The target was a hemerythrin-like domain-containing protein from Azospirillum.

Target sequence: MQAISQTGRLINEDHDRTAALLNRLETHLEQAEARGIPALDEEVRALVADLNTELESELTTHFDFEERVLFPLIADSGGHEMVQHLFNEHEVMRPIGRRLQRYCALALRDGFDEDSYGAFVHFGWDILDRLERHLQIEETAFLLAVEALMLNNPDLDAKIAAGYRAS

Starting nanobody, numbered sequentially along the chain: QVQLQESGGGLVQAGGSLRLSCAASGTIFENNPMGWYRQAPGKEREFVATIYLSGKTLYADSVKGRFTISRDNAKNTVYLQMNSLKPEDTAVYYCAVDDYASDDLYYWGQGTQVTVSS

The predicted pose of the binder on its target:
Amino acid sequence: MQAISQTGRLINEDHDRTAALLNRLETHLEQAEARGIPALDEEVRALVADLNTELESELTTHFDFEERVLFPLIADSGGHEMVQHLFNEHEVMRPIGRRLQRYCALALRDGFDEDSYGAFVHFGWDILDRLERHLQIEETAFLLAVEALMLNNPDLDAKIAAGYRAS
Amino acid sequence: QVQLQESGGGLVQAGGSLRLSCAASGTIFENNPMGWYRQAPGKEREFVATIYLSGKTLYADSVKGRFTISRDNAKNTVYLQMNSLKPEDTAVYYCAVDDYASDDLYYWGQGTQVTVSS
């Protein structure tokens, strides 16, 4: 859905950026078997560098902001089960994403070998699968709940959006 | 604690088929990708197949087209259907799950022996 609140639009923008990166990752992984172990050419290096950066941002800044600011508000508005589920997904994804990030960082430094590329492919599929499902929930039920709250509370929306940008 | 139990191994002639099973605890099964690895005598353990939570599958090149990984959610069981078996497939086959909460990559079962005679 396309949000019209300030906070909802910021969530949409983060999710669009993440979804685009996951699409690039999926395309790479689908071809991994046919290609073998890739050299870090311009396209592969860009993907690995973007994953390294975006996993850091997603697993720390974005998840932490949702948990600290948005989840309590949605829970207080009747969404407790939904935000508990999303929190549990965050806790599972954090270590998996950190492992993928480490293999991205190593590849940028040393390139891939058989072991490191195998790990990259494995953790890549695992995080892709989990994060795509996670974003689907956040773009539907969660974003609807956020929009309902923010459109009815424009001063709160502006405050939270400012905190979102500063985070 | 992870508990994995493989079964279904045995002796089969080249060209034959076997189906391996791996029973896992419900929490582990529901929350993790499940995989199969194999180890031939004197060789390193190698990847065979993984099934992810969505049902997406990944196969080693050496088994693609011949092996199929699948899951039965009612039984908390993952299967490896092995067709067109070759002597090179002879190995101990291990069910595995990634322990994402620690630095260990996988928990392993005790393994089941598959022997393919020429």

All structures and binding outcomes here were predicted from models of the complex, and none was measured.

The first variant carried P33H in the binder's CDR1, where the proline lay against the target's D126. Given this swap, the binder was predicted to bind far worse than the starting design, which remained the template. The model could no longer place it reliably. A histidine probably needed more room than this spot allowed, and the loop may also have missed the proline's stiffness.

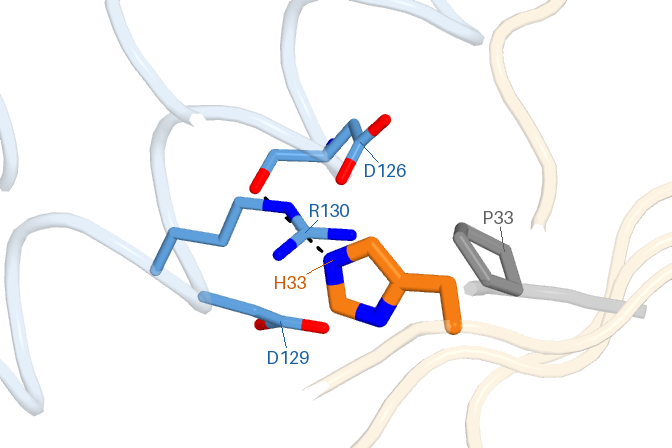
P33H near the target's D126, D129 and R130, with the old side chain in gray, the new one in orange and target residues in blue. In every panel, a dashed line is a polar contact in that particular model; only those that persist from model to model count as bonds in the text.

L105F changed a CDR3 leucine that only grazed the target's R99 and F123. With it in place, the modelled binding was about as good as the template's, and the swap was not kept. The new ring did settle against F123, but that extra packing apparently added little.

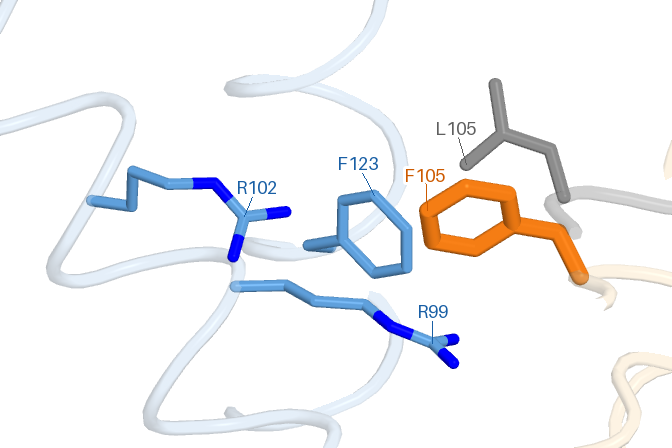
L105F with the target's R99, R102 and F123.

D98R and Y106L came together in CDR3. The binder's D98 sat near the like charge of the target's D126, and Y106 hydrogen-bonded to the target's H122. The resulting complex was predicted to be looser than the template's, and its geometry was uncertain. Reversing the charge looked sensible on paper, but the arginine's bulk or the loss of the tyrosine's hydroxyl may have outweighed any benefit.

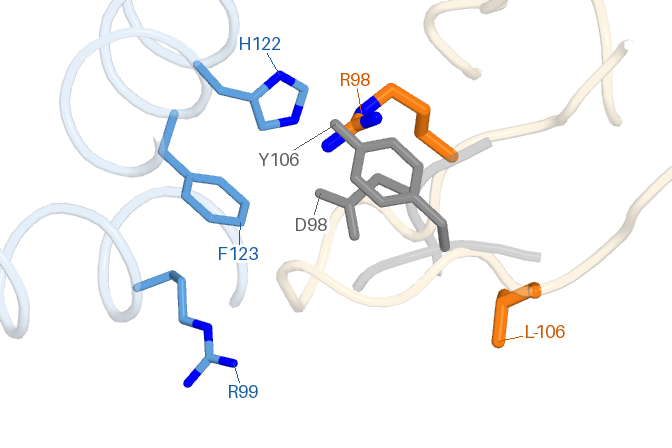
D98R and Y106L with the target's R99, H122 and F123.

A101S added a hydroxyl to a CDR3 residue that had no lasting contact with the target. Predicted affinity rose, and this variant became the template. The serine made no steady contact either, although the binder's D98 now leaned on the target's H122. The contacts did not really explain the gain; a small shift in the loop was one possibility.

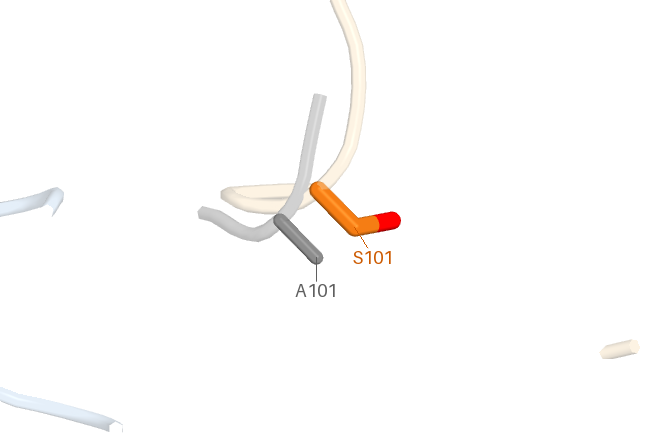
A101S, with no target residue close enough to be drawn.

K56H replaced a CDR2 lysine that rested on the target's W125. It left the nanobody a weaker binder in the prediction. The histidine still packed on W125 and even hydrogen-bonded to it, but CDR3 lost its contacts from D98 to the target's H122, S102 to R99 and L105 to F123. In this background, a local gain seemed to be paid for in another loop.

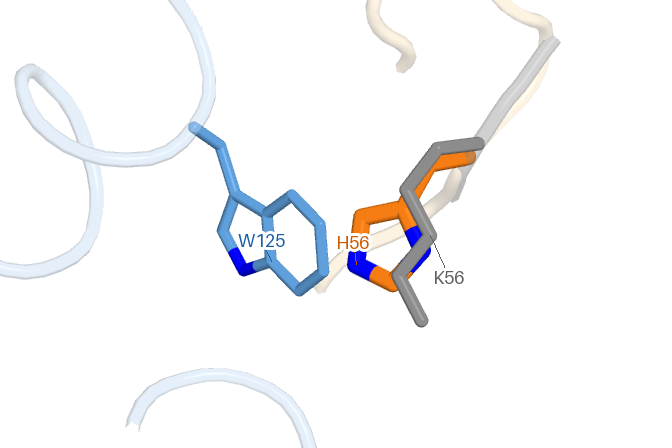
K56H beside the target's W125.

N31D, L53S, Y100F and Y106R spanned all three loops. The backbones of the binder's N31 and L53 hydrogen-bonded to the target's R130 and D129, respectively. Y100 by now packed on P95, I96 and F123 and hydrogen-bonded to D126, while Y106 merely brushed H122. This variant was expected to bind much less avidly than the template, and no dependable arrangement emerged. Shrinking L53 and removing the Y100 hydroxyl were both plausible costs, but could not be separated from the other swaps.

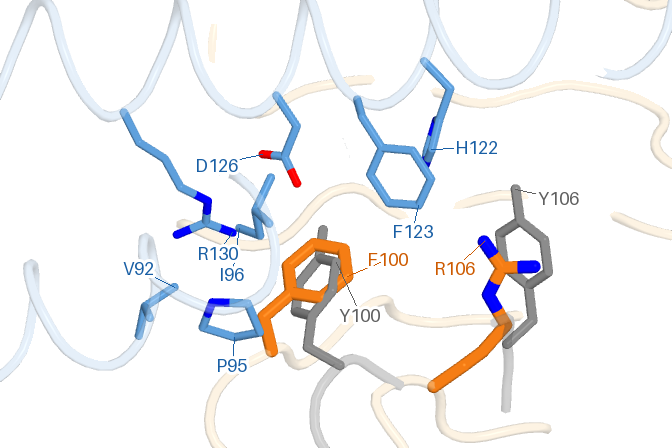
Y100F and Y106R with the target's V92, P95, I96, H122, F123, D126 and R130.

Another variant combined N31S, S54D, Y100F and L105A. Besides N31 and Y100, this altered the binder's S54, which held the target's D129 through backbone and side chain, and L105, which now lay on R99 and F123. So changed, the binder was predicted to bind far worse, with no clear position on the target. An aspartate at 54 would have faced the acidic D129, and an alanine at 105 would have offered less surface, so either could have contributed.

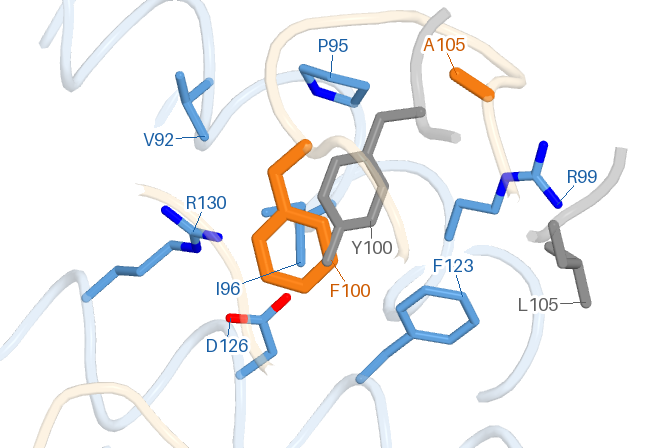
Y100F and L105A, laid onto the template's pose, with the target's V92, P95, I96, R99, F123, D126 and R130.

Y100D with L105F changed the two CDR3 residues that shared the target's F123, the tyrosine also covering P95 and I96. With both in place, modelled engagement was far poorer than the template's, and the docking was unresolved. L105F had been neutral in the starting design, so suspicion fell on Y100D, which may have left that hydrophobic patch with nothing to cover it.

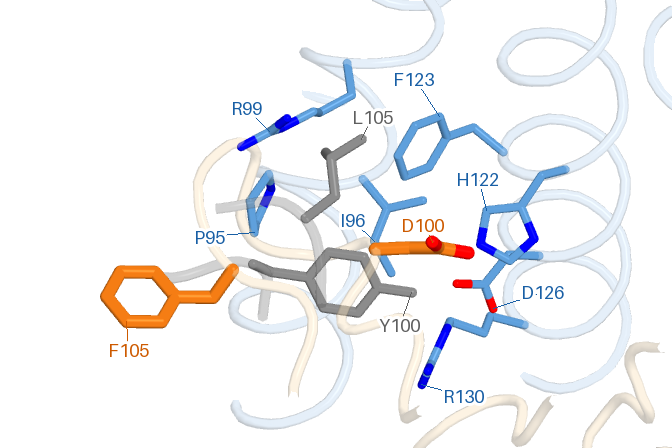
Y100D and L105F, laid onto the template's pose, with the target's P95, I96, R99, H122, F123, D126 and R130.

S54R was then paired with K56H, at the CDR2 positions touching the target's D129 and W125. The predicted complex was looser than the template's. Locally the chemistry looked good: R54 kept the backbone bond to D129 and formed a salt bridge with E132, while H56 stayed on W125 and hydrogen-bonded to E26 and D129. However, the binder's Y100 slipped off P95 and D98 stopped packing on H122, suggesting that this CDR3 fitted poorly alongside the altered CDR2.

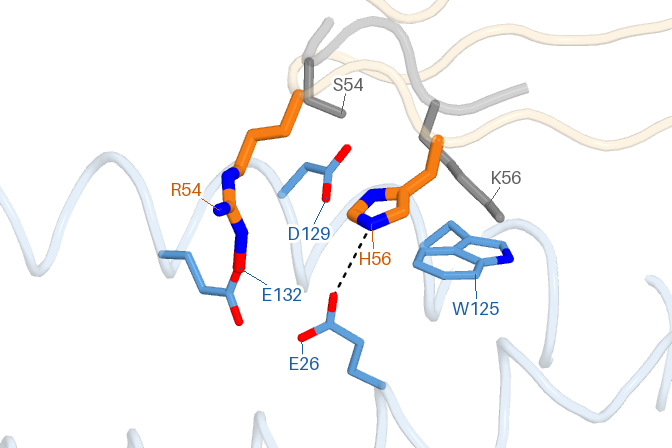
K56H and S54R with the target's E26, W125, D129 and E132.

N31D, K56H, L58N and Y106L were tried as a group. The binder's N31 bonded to the target's R130, K56 lay on W125, L58 packed on E33 and V121, and Y106 only skimmed H122. Computed affinity fell far below the template's. D31 and H56 preserved the old contacts, but N58 hardly reached its neighbors and L106 made no steady contact. The framework salt bridge from K64 to the target's E33 also went, as did the Y100 bond to D126 and the L105 packing on F123. Losing the leucine's hydrophobic contact with V121 may have helped loosen that edge.

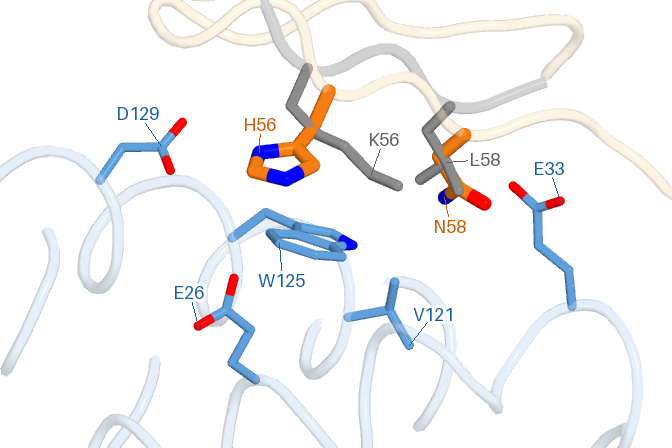
K56H and L58N with the target's E26, E33, V121, W125 and D129.

S54R, K56H, Y100D and S101T altered CDR2 and CDR3 together. The old S54 and K56 held the target's D129 and W125, Y100 covered P95, I96 and F123, and S101 had no regular partner. The set made the nanobody a stronger binder in the prediction, and all four swaps passed into the template. R54 again bridged to E132, and H56 bonded to E26 and D129. T101 now packed on V92, P95 and I96, while D100 lay against I96 and F123 and hydrogen-bonded to H122 and, through the backbone, R99, despite the nearby like charge of D126.

Three of these swaps had appeared in losing variants. A reasonable reading was that the threonine, with its methyl group, took over the hydrophobic patch and freed position 100 for polar contacts. S101T was never tested alone, though, so the credit belonged to the combination.

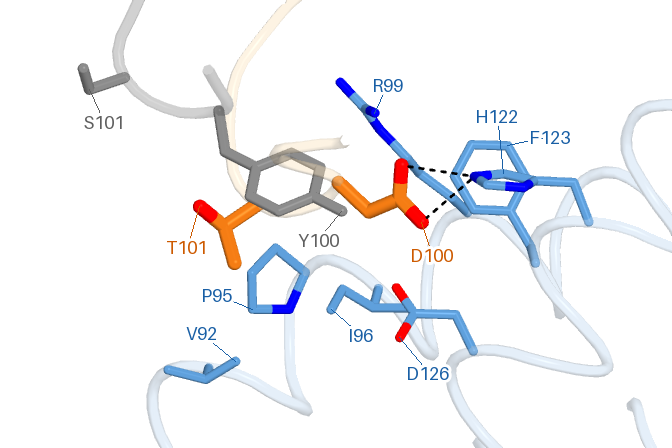
Y100D and S101T, with the old binder laid onto the new pose, among the target's V92, P95, I96, R99, H122, F123 and D126.

Y52H and T101I came next. The binder's Y52, in CDR2, hydrogen-bonded to the target's H122 and packed across H122, W125, D126 and D129, while T101 sat on V92, P95 and I96. The variant was expected to bind much less avidly than the template. H52 lost the hydrogen bond and the D129 contact, and I101, although larger, lost I96. The binder's H56 also let go of E26 and D129, which formed salt bridges with R54 instead. The shorter ring at 52, a poorly fitting isoleucine, or both may have unseated the loops.

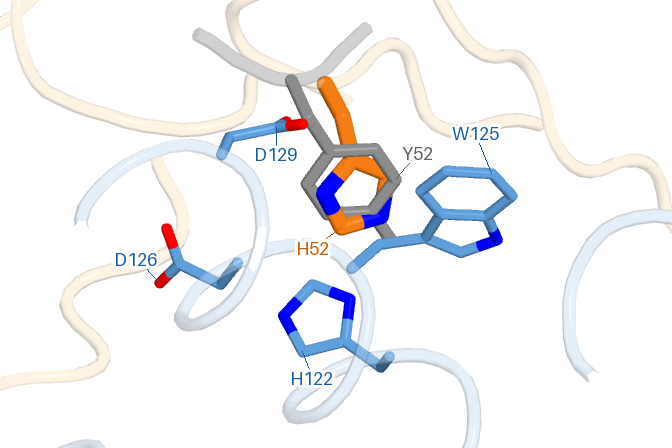
Y52H with the target's H122, W125, D126 and D129.

N31D was now made alone, at the CDR1 residue whose backbone bonded to the target's R130. Given this swap, the binder was predicted to bind better, and it became the template. D31 kept the backbone bond and added a salt bridge to R133. The binder's N32 gained a hydrogen bond to R130 and L53 packed more broadly, though S102 lost its backbone bond to R99. A carboxylate plausibly suited this pair of target arginines, a benefit that accompanying swaps or the older template may previously have masked.

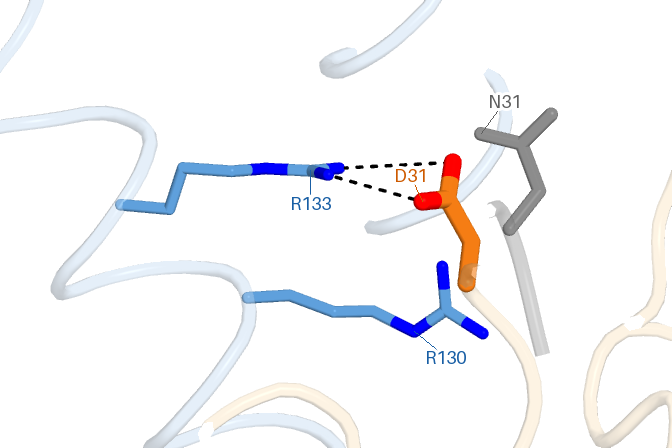
N31D with the target's R130 and R133.

D31E, Y52W, R54I and Y59M all fell on interface residues. The binder's D31 and R54 made the salt bridges to the target's R133 and E132, Y52 lay across H122, W125 and D126, and the Y59 backbone bonded to E33. With these in place, predicted engagement was far worse, and the model could not settle on a complex. Isoleucine could not have kept the E132 bridge, and tryptophan may have crowded position 52, but no single swap could be blamed.

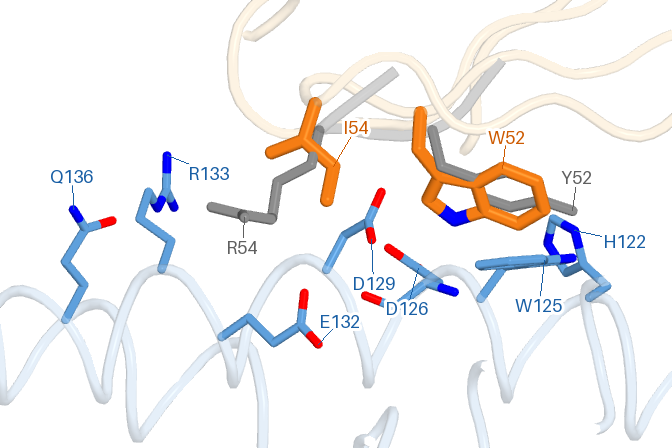
Y52W and R54I, laid onto the template's pose, with the target's H122, W125, D126, D129, E132, R133 and Q136.

P33M and L53H changed the binder's proline, now against the target's H122 and D126, and the leucine that lay among D129, R130 and R133. The complex was predicted to be much looser than the template's, and its structure was left in doubt. This echoed P33H, again suggesting little room at 33, although the histidine at 53 could have been just as costly.

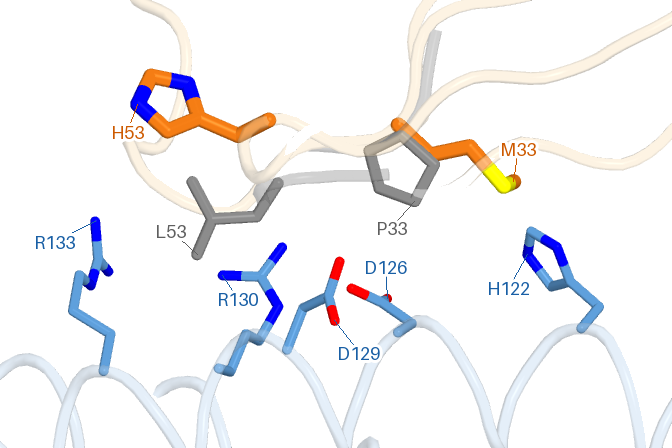
P33M and L53H, laid onto the template's pose, with the target's H122, D126, D129, R130 and R133.

L53H was also tried with T101I, replacing the same leucine and the threonine on the target's V92, P95 and I96. Computed affinity was far lower, with no trustworthy binding mode. Each swap had now been in two heavy losses, never alone. Leucine may have fitted the aliphatic stems of the target's arginines better than a polar ring could, and isoleucine may have been too large for 101.

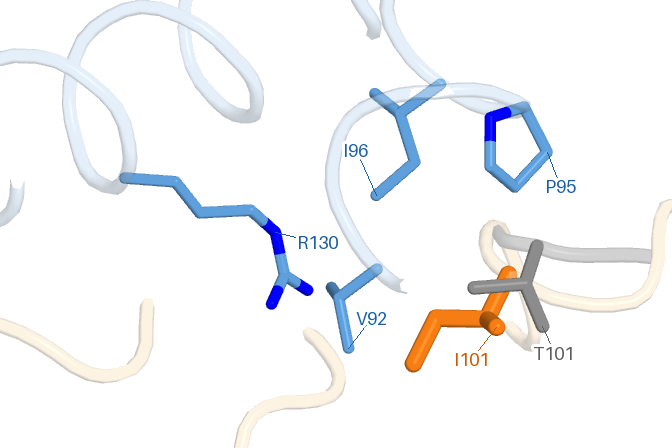
T101I with the target's V92, P95, I96 and R130.

D31E, N32L, D98E and D100Y reworked CDR1 and CDR3. The binder's D31 and N32 held the target's R133 and R130, D98 packed on H122, and D100 bonded to H122 and R99. The swaps left a much weaker predicted binder that could not be positioned with any certainty. Tyrosine had served at 100 earlier, but might now have competed with T101 for the same patch; the CDR1 changes could equally have disrupted the hold on the arginines.

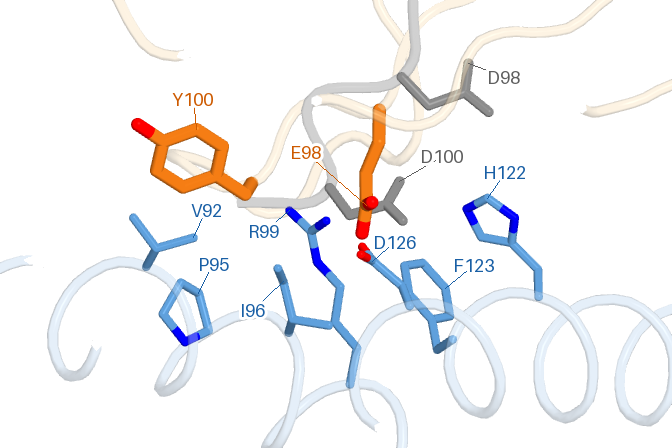
D100Y and D98E with the target's V92, P95, I96, R99, H122, F123 and D126.

E30S and D98I removed two acids from the binder, one in CDR1 with no steady partner and one in CDR3 against the target's H122. This variant was expected to bind more avidly than the template, and both swaps were kept. S30 still made no steady contact, I98 packed on H122, and the binder's N32 lost its bond to R130. A nonpolar side chain may have been easier to bury beside H122 and the acidic D126, but the contacts changed little and neither swap was isolated.

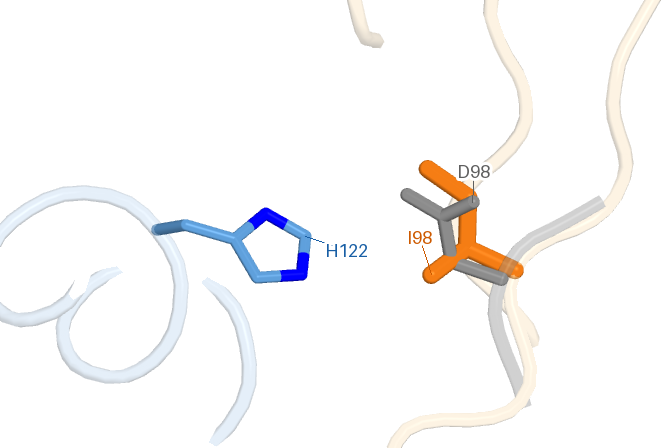
D98I beside the target's H122.

That variant was the best overall, predicted to bind far better than the starting design and with a confidently modelled interface. It carried E30S, N31D, S54R, K56H, D98I, Y100D and A101T, the last reached by way of serine.

Final sequence: QVQLQESGGGLVQAGGSLRLSCAASGTIFSDNPMGWYRQAPGKEREFVATIYLRGHTLYADSVKGRFTISRDNAKNTVYLQMNSLKPEDTAVYYCAVIDDTSDDLYYWGQGTQVTVSS

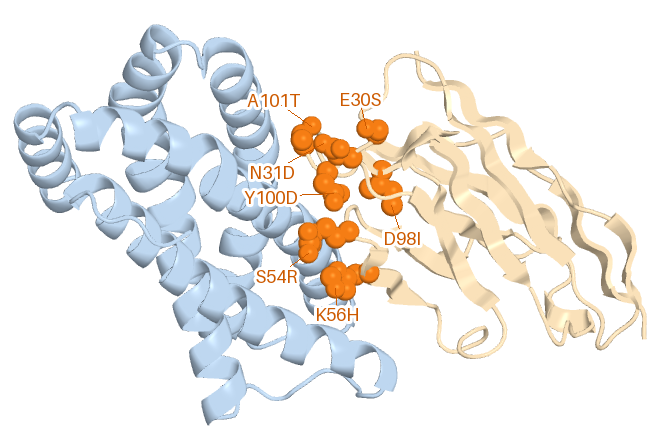
The whole final complex, with the target in pale blue, the binder in pale orange and the side chains that differ from the start as orange spheres.

The predictions favored a binder that packed closely on the target's helical face from H122 to R133 and matched the charges around it. At the center, they favored keeping the binder's P33 on D126, Y52 on H122 and W125, and L53 among D129, R130 and R133, with L58 on V121 at the edge. The clearest single gain in contacts came from a short acid at binder position 31, paired with the target's R133. Arginine at 54 and histidine at 56 suited the target's acidic E132, D129 and E26, but paid off only alongside the changed CDR3. There the models favored threonine at 101 on V92, P95 and I96, aspartate at 100 bonding to H122 and R99, and, less certainly, isoleucine at 98 on H122, with the binder's D103 bridging to R99.

The predictions argued against larger residues at 33 and against removing Y100 with nothing else to cover the hydrophobic patch. Replacing Y52, L53 or L58, or enlarging T101 to isoleucine, also went with large predicted losses, though always in company with other swaps.